The target was a DUF192 domain-containing protein from Acidimicrobiales, possibly a single domain of it.

Target sequence: MALVPWLVRNGDVLASVETAATHRERRRGLIGRDPLDGVLRMRARSVHTFGMRVPIDVVTCVPTGASGYRVARVLTVVPRRVTRPSLTASVVFEAEAGSFRRWDVRAGDRLEVRGDD

Starting nanobody, numbered sequentially along the chain: QVQLQESGGGLVQPGGSLRLSCAASGFTFSINIMGWFRQAPGKEREFVAASVRRTGSTNYADSVKGRFTISTDNAKNTVYLQMNSLNSGDTAVYYCAAYIFVYRNGKLEEGFKYWGQGTQVTVSS

Computed backbone of the complex, before any changes:
């Protein structure tokens, strides 16, 4: 049975993970998607919200291995904005606004994605 | 060890509604996710919905999104599946499942390891 990948912090499961794997998916992020159940992971150094109608939460991360991440910044990004590119944070997680705050995700946290294979 | 018991299945008309329940008992503190899967005759078991215990975060299969709602009563270790706007494609045995995330003997055990016996849902005209 295929497992849904899960975002984990310190042994606590936070949410399911969907990965934007193609150039188009990464460029679009959450734009034009049905409501996301969990978080969207993508390789990106910057996030834009042109085409979004509502704010989103963004967590920028430095990869620390095949499935590990260190949180660099936690942001809520309003529509029609672009974040400044990061030199070191090359992976982002996007979620419904308020999600990462409710989960108490903070800069410096270590995250994993489990069930990725 | 965890035991799961489903209830609430039955026969329903197209467009109708049903509410499934699943109570967990035993070693329940190790449960990270409670979810629902289903299996129609001649098909593989498929994911339906899940709820993350710590956060309340949910995930739904595309085929049920907008029609089904998962919810929990953490005090009772119970998860519910409210199924609305049912159609013939929803006919299946529905299984409750529990995802564990626990270290045993120095190894991480993770996954949907505990399953109920299933409850039949039949949508027919």
């Amino acid at each position: 049975m295929a497992l849904v990948p899960w975002l984990v912090r310190n042994g606590d499961v936070l949410a399911s993970v969907e990965t934007a794997a193609t150039h188009r998916e990464r460029r679009r992020g959450l734009i034009g998607r049905d409501p996301l159940d969990g978080v969207l992971r993508m390789r990106a150094r910057s996030v834009h919200t042109f085409g979004m109608r509502v704010p989103i939460d963004v967590v920028t991360c430095v990869p620390t291995g095949a499935s590990g991440y260190r949180v660099a910044r936690v942001l809520t990004v309003v529509p029609r904005r672009v974040t400044r590119p990061s030199l070191t944070a090359s992976v982002v997680f996007e979620a419904e606004a308020g999600s990462f705050r409710r989960w108490d995700v903070r800069a410096g946290d270590r995250l994993e994605v489990r069930g990725d294979d | 060890q965890v035991q799961l018991q489903e209830s609430g299945g039955g026969l329903v008309q197209p467009g109708g509604s049903l509410r499934l329940s699943c109570a967990a008992s035993g070693f329940t503190f190790s449960i990270n996710i409670m979810g629902w899967f289903r299996q129609a005759p001649g098909k593989e078991r498929e994911f339906v919905a899940a709820s993350v215990r710590r956060t309340g975060s949910t995930n739904y299969a595309d085929s049920v999104k907008g029609r089904f709602t998962i919810s929990t009563d953490n005090a009772k270790n119970t998860v519910y599946l409210q199924m609305n706007s049912l159609n013939s494609g929803d006919t299946a045995v529905y299984y409750c499942a529990a995802y564990i995330f626990v270290y045993r003997n120095g190894k991480l055990e993770e996954g949907f390891k505990y399953w109920g016996q299933g409850t039949q849902v039949t949508v027919s005209s």

All structures and binding outcomes described here were computed rather than measured.

## Design 1: N59R

The N59R variant's predicted engagement with the target intensified greatly. In CDR2, asparagine had hydrogen-bonded to target S16 and rested against S16 and D37. Arginine kept these contacts, reached target V4 and added a hydrogen bond to the target's V17 backbone. Its length, and a positive charge near acidic D37, probably suited this surface. This became the working design.

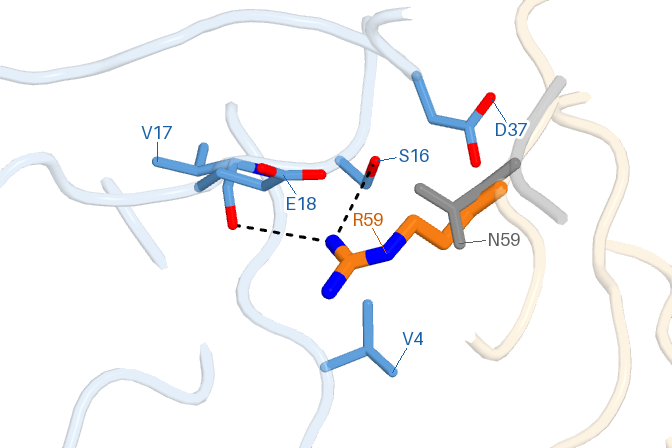
N59R, with the old side chain in gray, the new in orange, and target V4, S16, V17, E18 and D37 in blue. Throughout, dashed lines are the polar contacts of just the one model drawn; a bond that most other predictions lack is treated as absent in the text.

## Design 2: I33Y

Predicted binding after I33Y was much weaker. Isoleucine in CDR1 had lain against target W6 and V13, whereas the tyrosine variant could not be placed reliably on the target. The larger ring may not have fitted this hydrophobic patch, and I33 was kept.

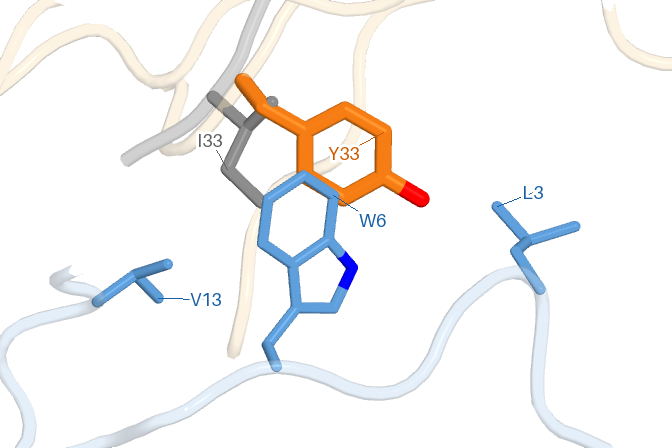
I33Y with target L3, W6 and V13.

## Design 3: A50V

The binding outlook for A50V was likely negative. Valine retained this CDR2 position's contact with target W6 and added L3, which binder F47 and F112 also reached. However, binder F47 lost target V4, and binder V52 lost W6. The extra bulk apparently disturbed neighbouring packing, so alanine stayed.

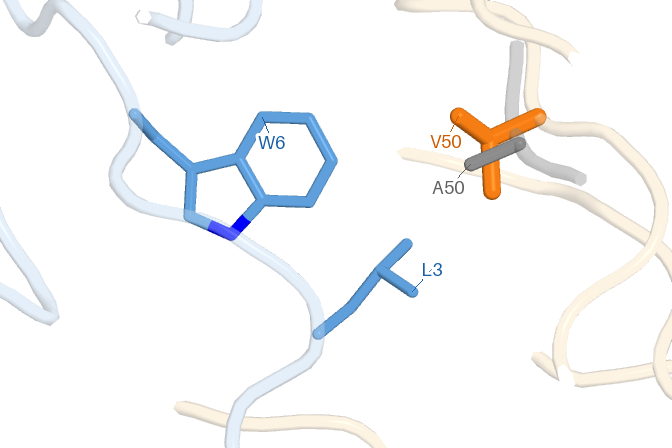
A50V beside target L3 and W6.

## Design 4: Y99F

The replacement Y99F was made in CDR3, and predicted binding declined. Without its hydroxyl, the ring touched target L3 instead of W6. Binder F101 exchanged target G11 and R114 for V13, and binder E110 lost its salt bridge to R114. A new salt bridge from binder R59 to target E18 evidently did not compensate. Tyrosine, which may have helped position the loop, was retained.

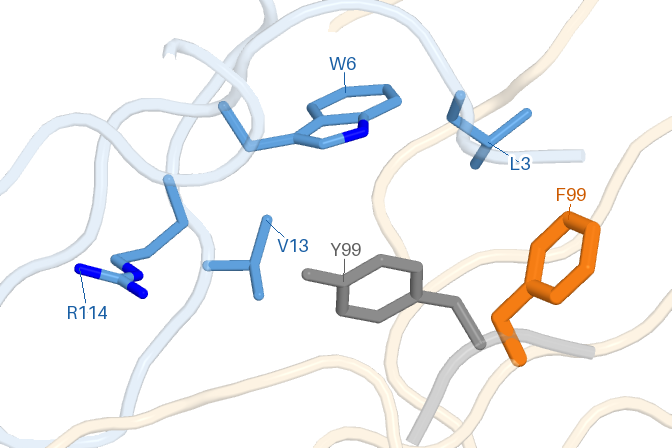
Y99F with target L3, W6, V13 and R114.

## Design 5: V52I and R59N

With V52I and R59N together, predicted engagement faded sharply. Valine in CDR2 had contacted target W6, V13 and L14, but no dependable complex emerged for the variant. Reversing the earlier gain at position 59 could alone account for the decline, leaving isoleucine's effect unresolved. Neither replacement was kept.

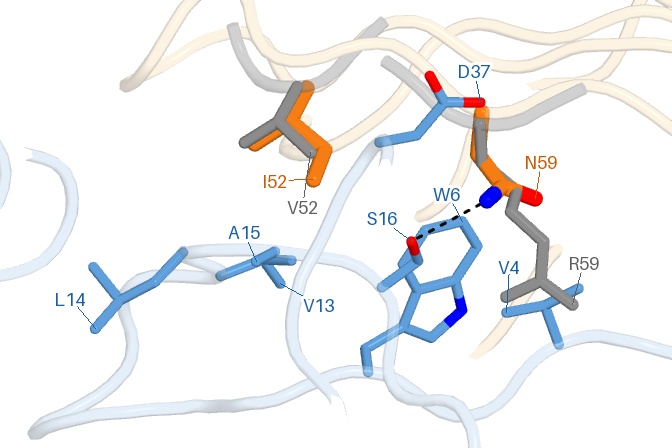
V52I and R59N with target V4, W6, V13, L14, S16 and D37.

## Design 6: T55Y

Predicted binding after T55Y was about the same. Both side chains at this CDR2 position rested on target L14 and W103. Tyrosine gave up threonine's hydrogen bond to the L14 backbone and formed one with target R9, while binder S57 took over the backbone bond. The exchange appeared balanced, and the working design kept threonine.

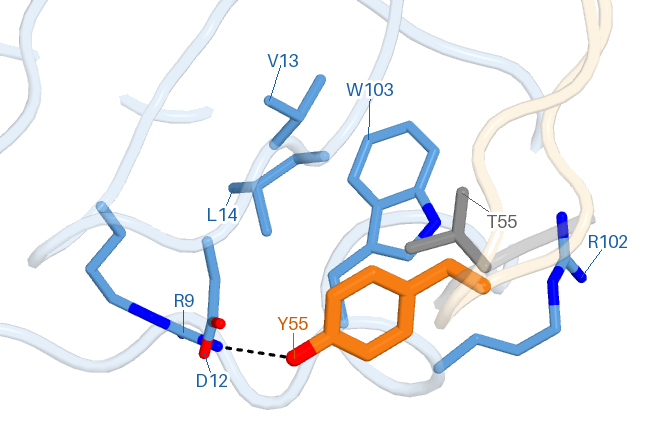
T55Y near target R9, L14 and W103.

## Design 7: F29D and R59N

The outlook for F29D with R59N was likely very negative. Neither residue at position 29 in CDR1 touched the target consistently. Asparagine at 59 held target S16 and D37 but lost V4 and the V17 backbone bond. That loss was a plausible cause, although an indirect effect of F29D could not be excluded. Both were discarded.

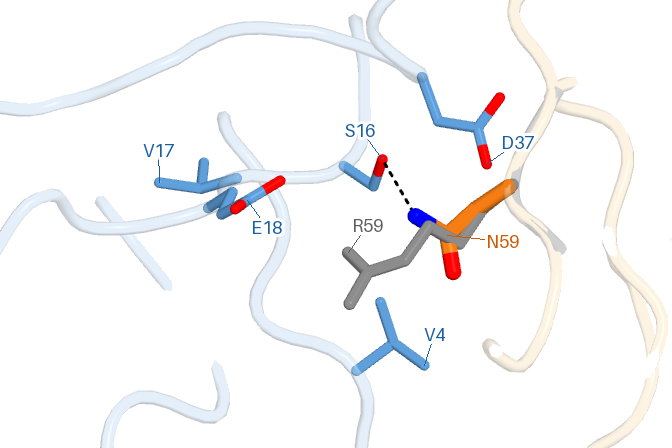
R59N with target V4, S16, V17, E18 and D37.

## Design 8: R59Y

The binder received R59Y, and the computed outcome was a steep decline. Arginine's contacts around target S16 and D37 gave way to an uncertain binding arrangement. Tyrosine is long and can hydrogen-bond, but presumably lacked the necessary flexibility or charge. Arginine remained.

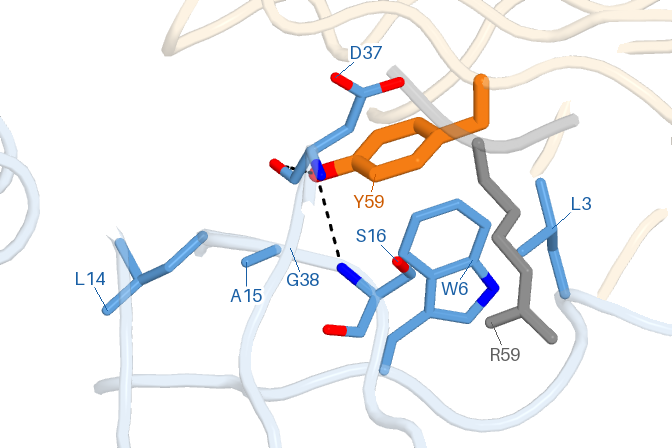
R59Y near target W6, A15, S16 and D37.

## Design 9: R59I

The R59I variant's modelled engagement fell sharply, with no well-defined complex. Isoleucine's side chain could supply neither arginine's hydrogen bonds nor its charge near target D37. Together with asparagine and tyrosine, it suggested that reach and positive charge mattered here, and R59 was kept.

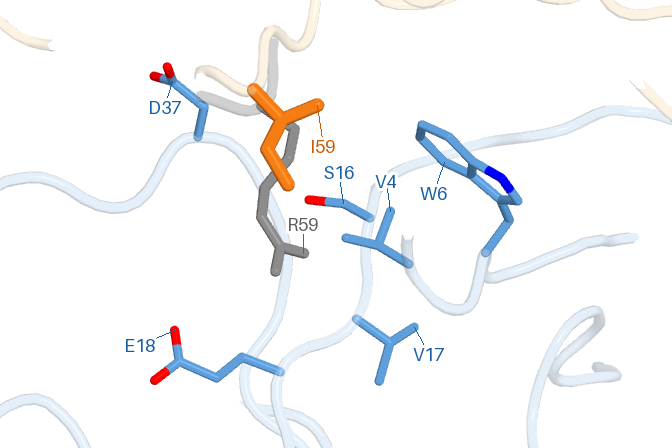
R59I with target V4, S16, V17 and D37.

## Design 10: S57G

Binding after S57G was predicted to be much weaker. Serine in CDR2 had rested on target A15, whereas glycine only grazed D37. Binder N32 gained a hydrogen bond to the target's V13 backbone, but D37 lost its packing with binder R59, its backbone bond from Y60 and its salt bridge with K65. Glycine may have loosened the segment presenting these residues, so serine stayed.

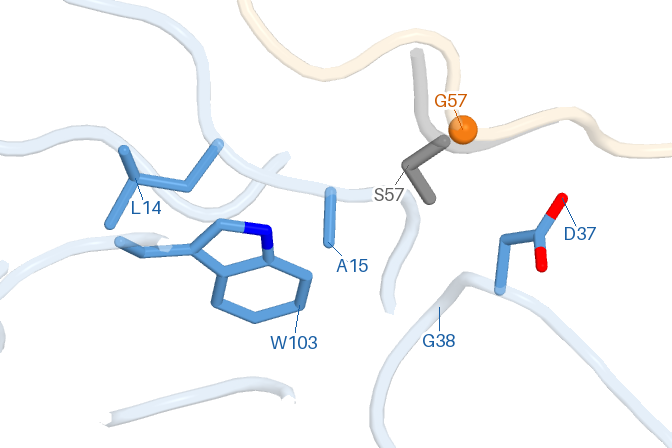
S57G near target L14, A15 and D37.

## Design 11: A50L

For A50L, the binding forecast was strongly negative. Leucine still touched target W6, and polar contacts appeared from binder N32, R59 and Y99 to target V13, E18 and W6, respectively. Yet, as with valine, binder F47 lost target V4 and binder V52 lost W6. The larger side chain fared worse still, suggesting a tight space, and alanine was retained.

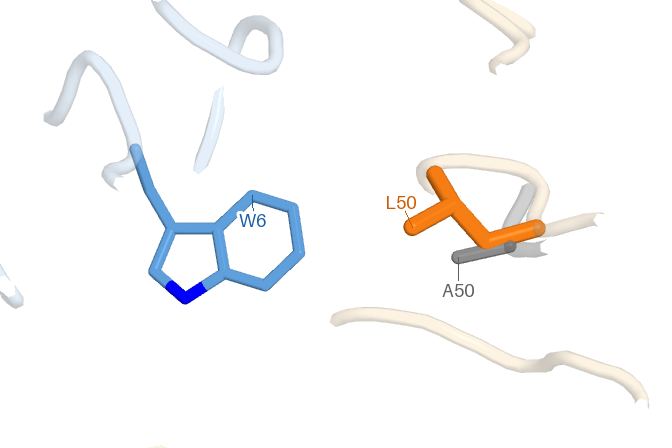
A50L against target W6.

## Design 12: R54I and F112W

R54I and F112W were introduced together, and predicted binding improved. Arginine in CDR2 had formed a salt bridge with target D12 but lay near the positively charged target R9. Isoleucine kept the packing on D12 without either charge interaction, possibly relieving repulsion. In CDR3, tryptophan only brushed target W6, as phenylalanine had. Neither replacement could be credited alone, and both entered the working design.

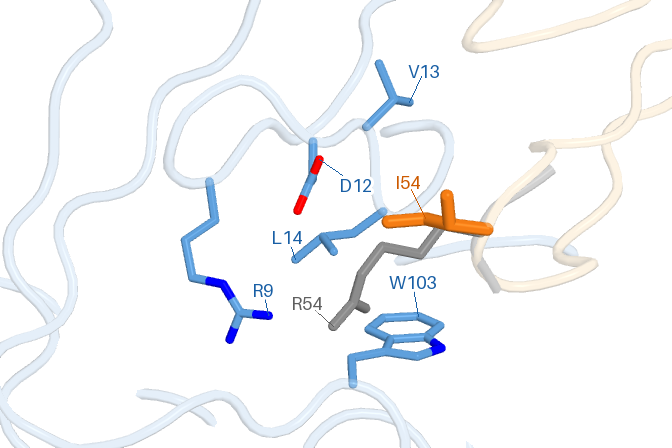
R54I near target R9, D12 and L14.

## Design 13: E110Y

The E110Y variant's engagement with the target likely intensified. Glutamate in CDR3 had formed a salt bridge with target R114. Tyrosine hydrogen-bonded to R114, lay along the target's tail from R114 to D117, and bonded to D117 through its backbone. Binder Y99 also gained a hydrogen bond to the target's G115 backbone, and binder K113 a salt bridge to D117. A broad, neutral ring probably suited this acidic tail better than another negative charge. Y110 joined the working design.

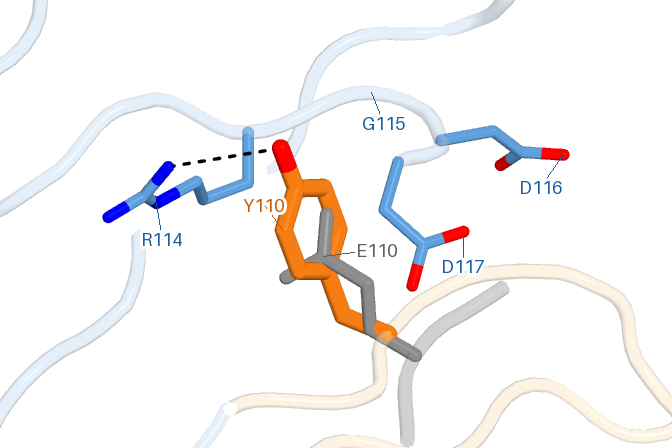
E110Y with target R114, G115, D116 and D117.

## Design 14: V52M

Computed binding after V52M was weaker. Methionine kept valine's contacts with target W6, V13 and L14 and added A15, while binder F47 and R59 also reached W6. These gains did not explain the decline, though crowding was possible. Valine was kept.

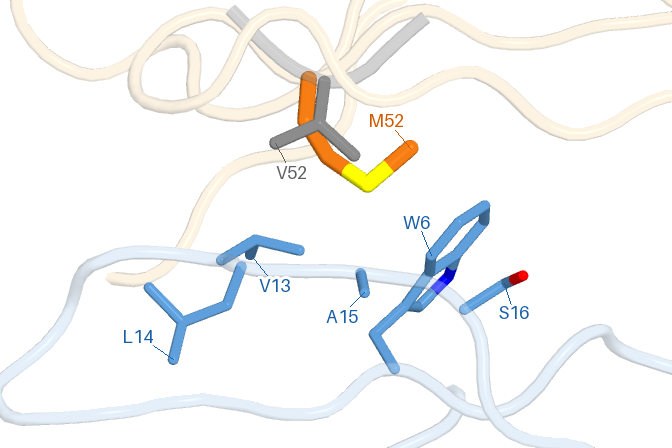
V52M with target W6, V13, L14 and A15.

## Design 15: I54Y

The outlook for I54Y was likely negative. Isoleucine had rested against target D12, whereas tyrosine touched L14 instead. The ring may have been a poorer fit beside D12, and the working design retained isoleucine.

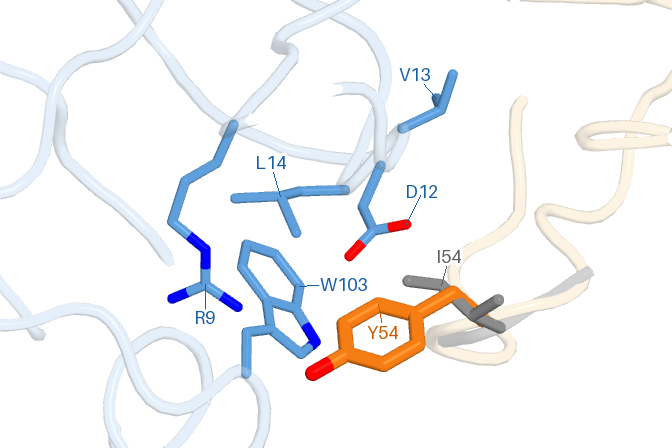
I54Y near target R9, D12 and L14.

## Design 16: S57F and G111R

The replacements S57F and G111R were made, and modelled binding declined. Phenylalanine spread from target A15 onto W6, S16, D37 and G38, while arginine in CDR3 only skimmed the target's tail. Binder L108 and Y110 gained contacts with target R114 and V8, respectively, but binder R59 and Y60 lost D37, and binder N32 lost G11. The ring may have displaced D37's partners, although the two effects were not separated. Neither replacement was carried forward.

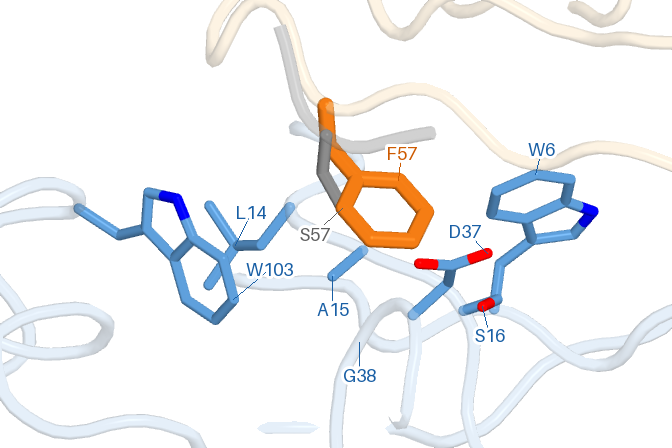
S57F with target W6, A15, S16, D37 and G38.

## Design 17: G111Q and W112A

With G111Q and W112A, predicted engagement faded greatly. In the working design, G111 lightly touched target G115 and D116, and W112 now rested on target W6. Neither new residue kept a stable contact. Despite gains elsewhere, binder N32, E44 and R59 lost target G11, M1 and V4, respectively. Losing the aromatic ring or glycine's flexibility could have been responsible, and both replacements were dropped.

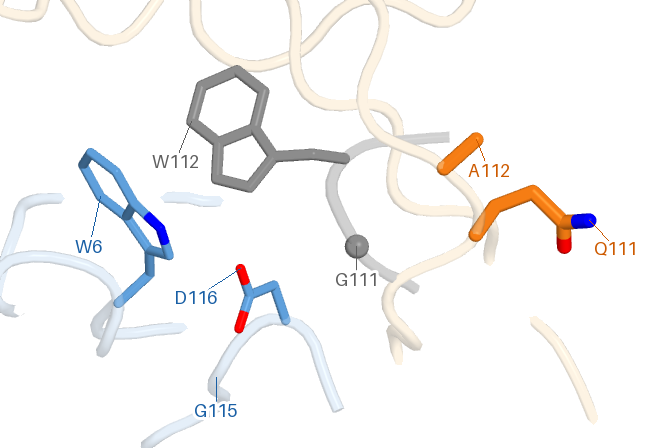
G111Q and W112A with target W6, G115 and D116.

## Design 18: V52W and S57W

Predicted binding after V52W and S57W was far weaker. The smaller residues had covered target W6 and V13 to A15, but the variant had no reliable placement. Two tryptophans probably overfilled this region, though their shares were unknown. The working design was unchanged.

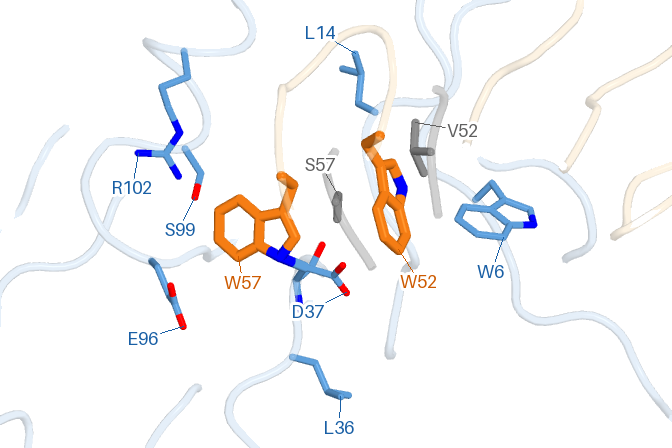
V52W and S57W near target W6, L14 and D37.

## What the predictions favored

The best design carried R54I, N59R, E110Y and F112W. Its predicted binding far exceeded that of the starting nanobody, and its interface was modelled with confidence.

Final sequence: QVQLQESGGGLVQPGGSLRLSCAASGFTFSINIMGWFRQAPGKEREFVAASVRITGSTRYADSVKGRFTISTDNAKNTVYLQMNSLNSGDTAVYYCAAYIFVYRNGKLEYGWKYWGQGTQVTVSS

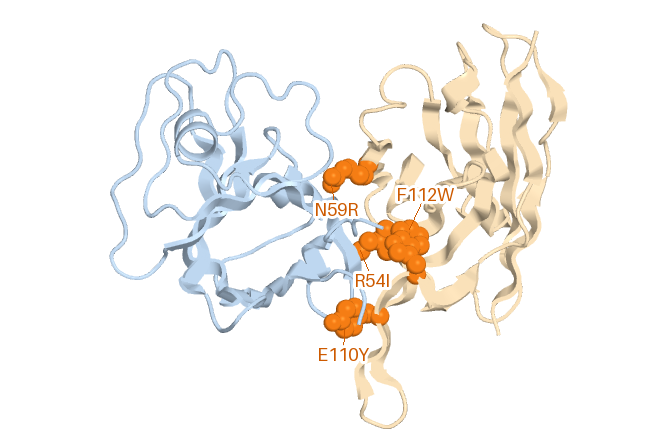
The final complex, with the target in pale blue, the binder in pale orange and the side chains changed from the start as orange spheres.

Around target W6, V13 and L14, the predictions favored compact hydrophobic side chains at binder I33, A50 and V52, with Y99 and W112 also lying against W6. Near target S16 and D37, they favored a long, positive arginine at binder position 59 and a small serine at 57, with framework Y60 and K65 holding D37.

Along the target's tail, tyrosine was preferred to glutamate at binder position 110, supported by Y99 and K113. Isoleucine was preferred to tyrosine at 54, although its advantage over arginine was never separated from F112W. Position 55 accepted either threonine or tyrosine.

The predictions argued against added bulk at binder positions 33, 50 and 52, glycine at 57, removal of the Y99 hydroxyl and loss of R59. Large rings at 57 and alanine at 112 were also suspect, but were tried only alongside other replacements. Extra contacts offered no assurance of stronger predicted binding, especially when they cost the existing packing on target W6 or the hold on D37.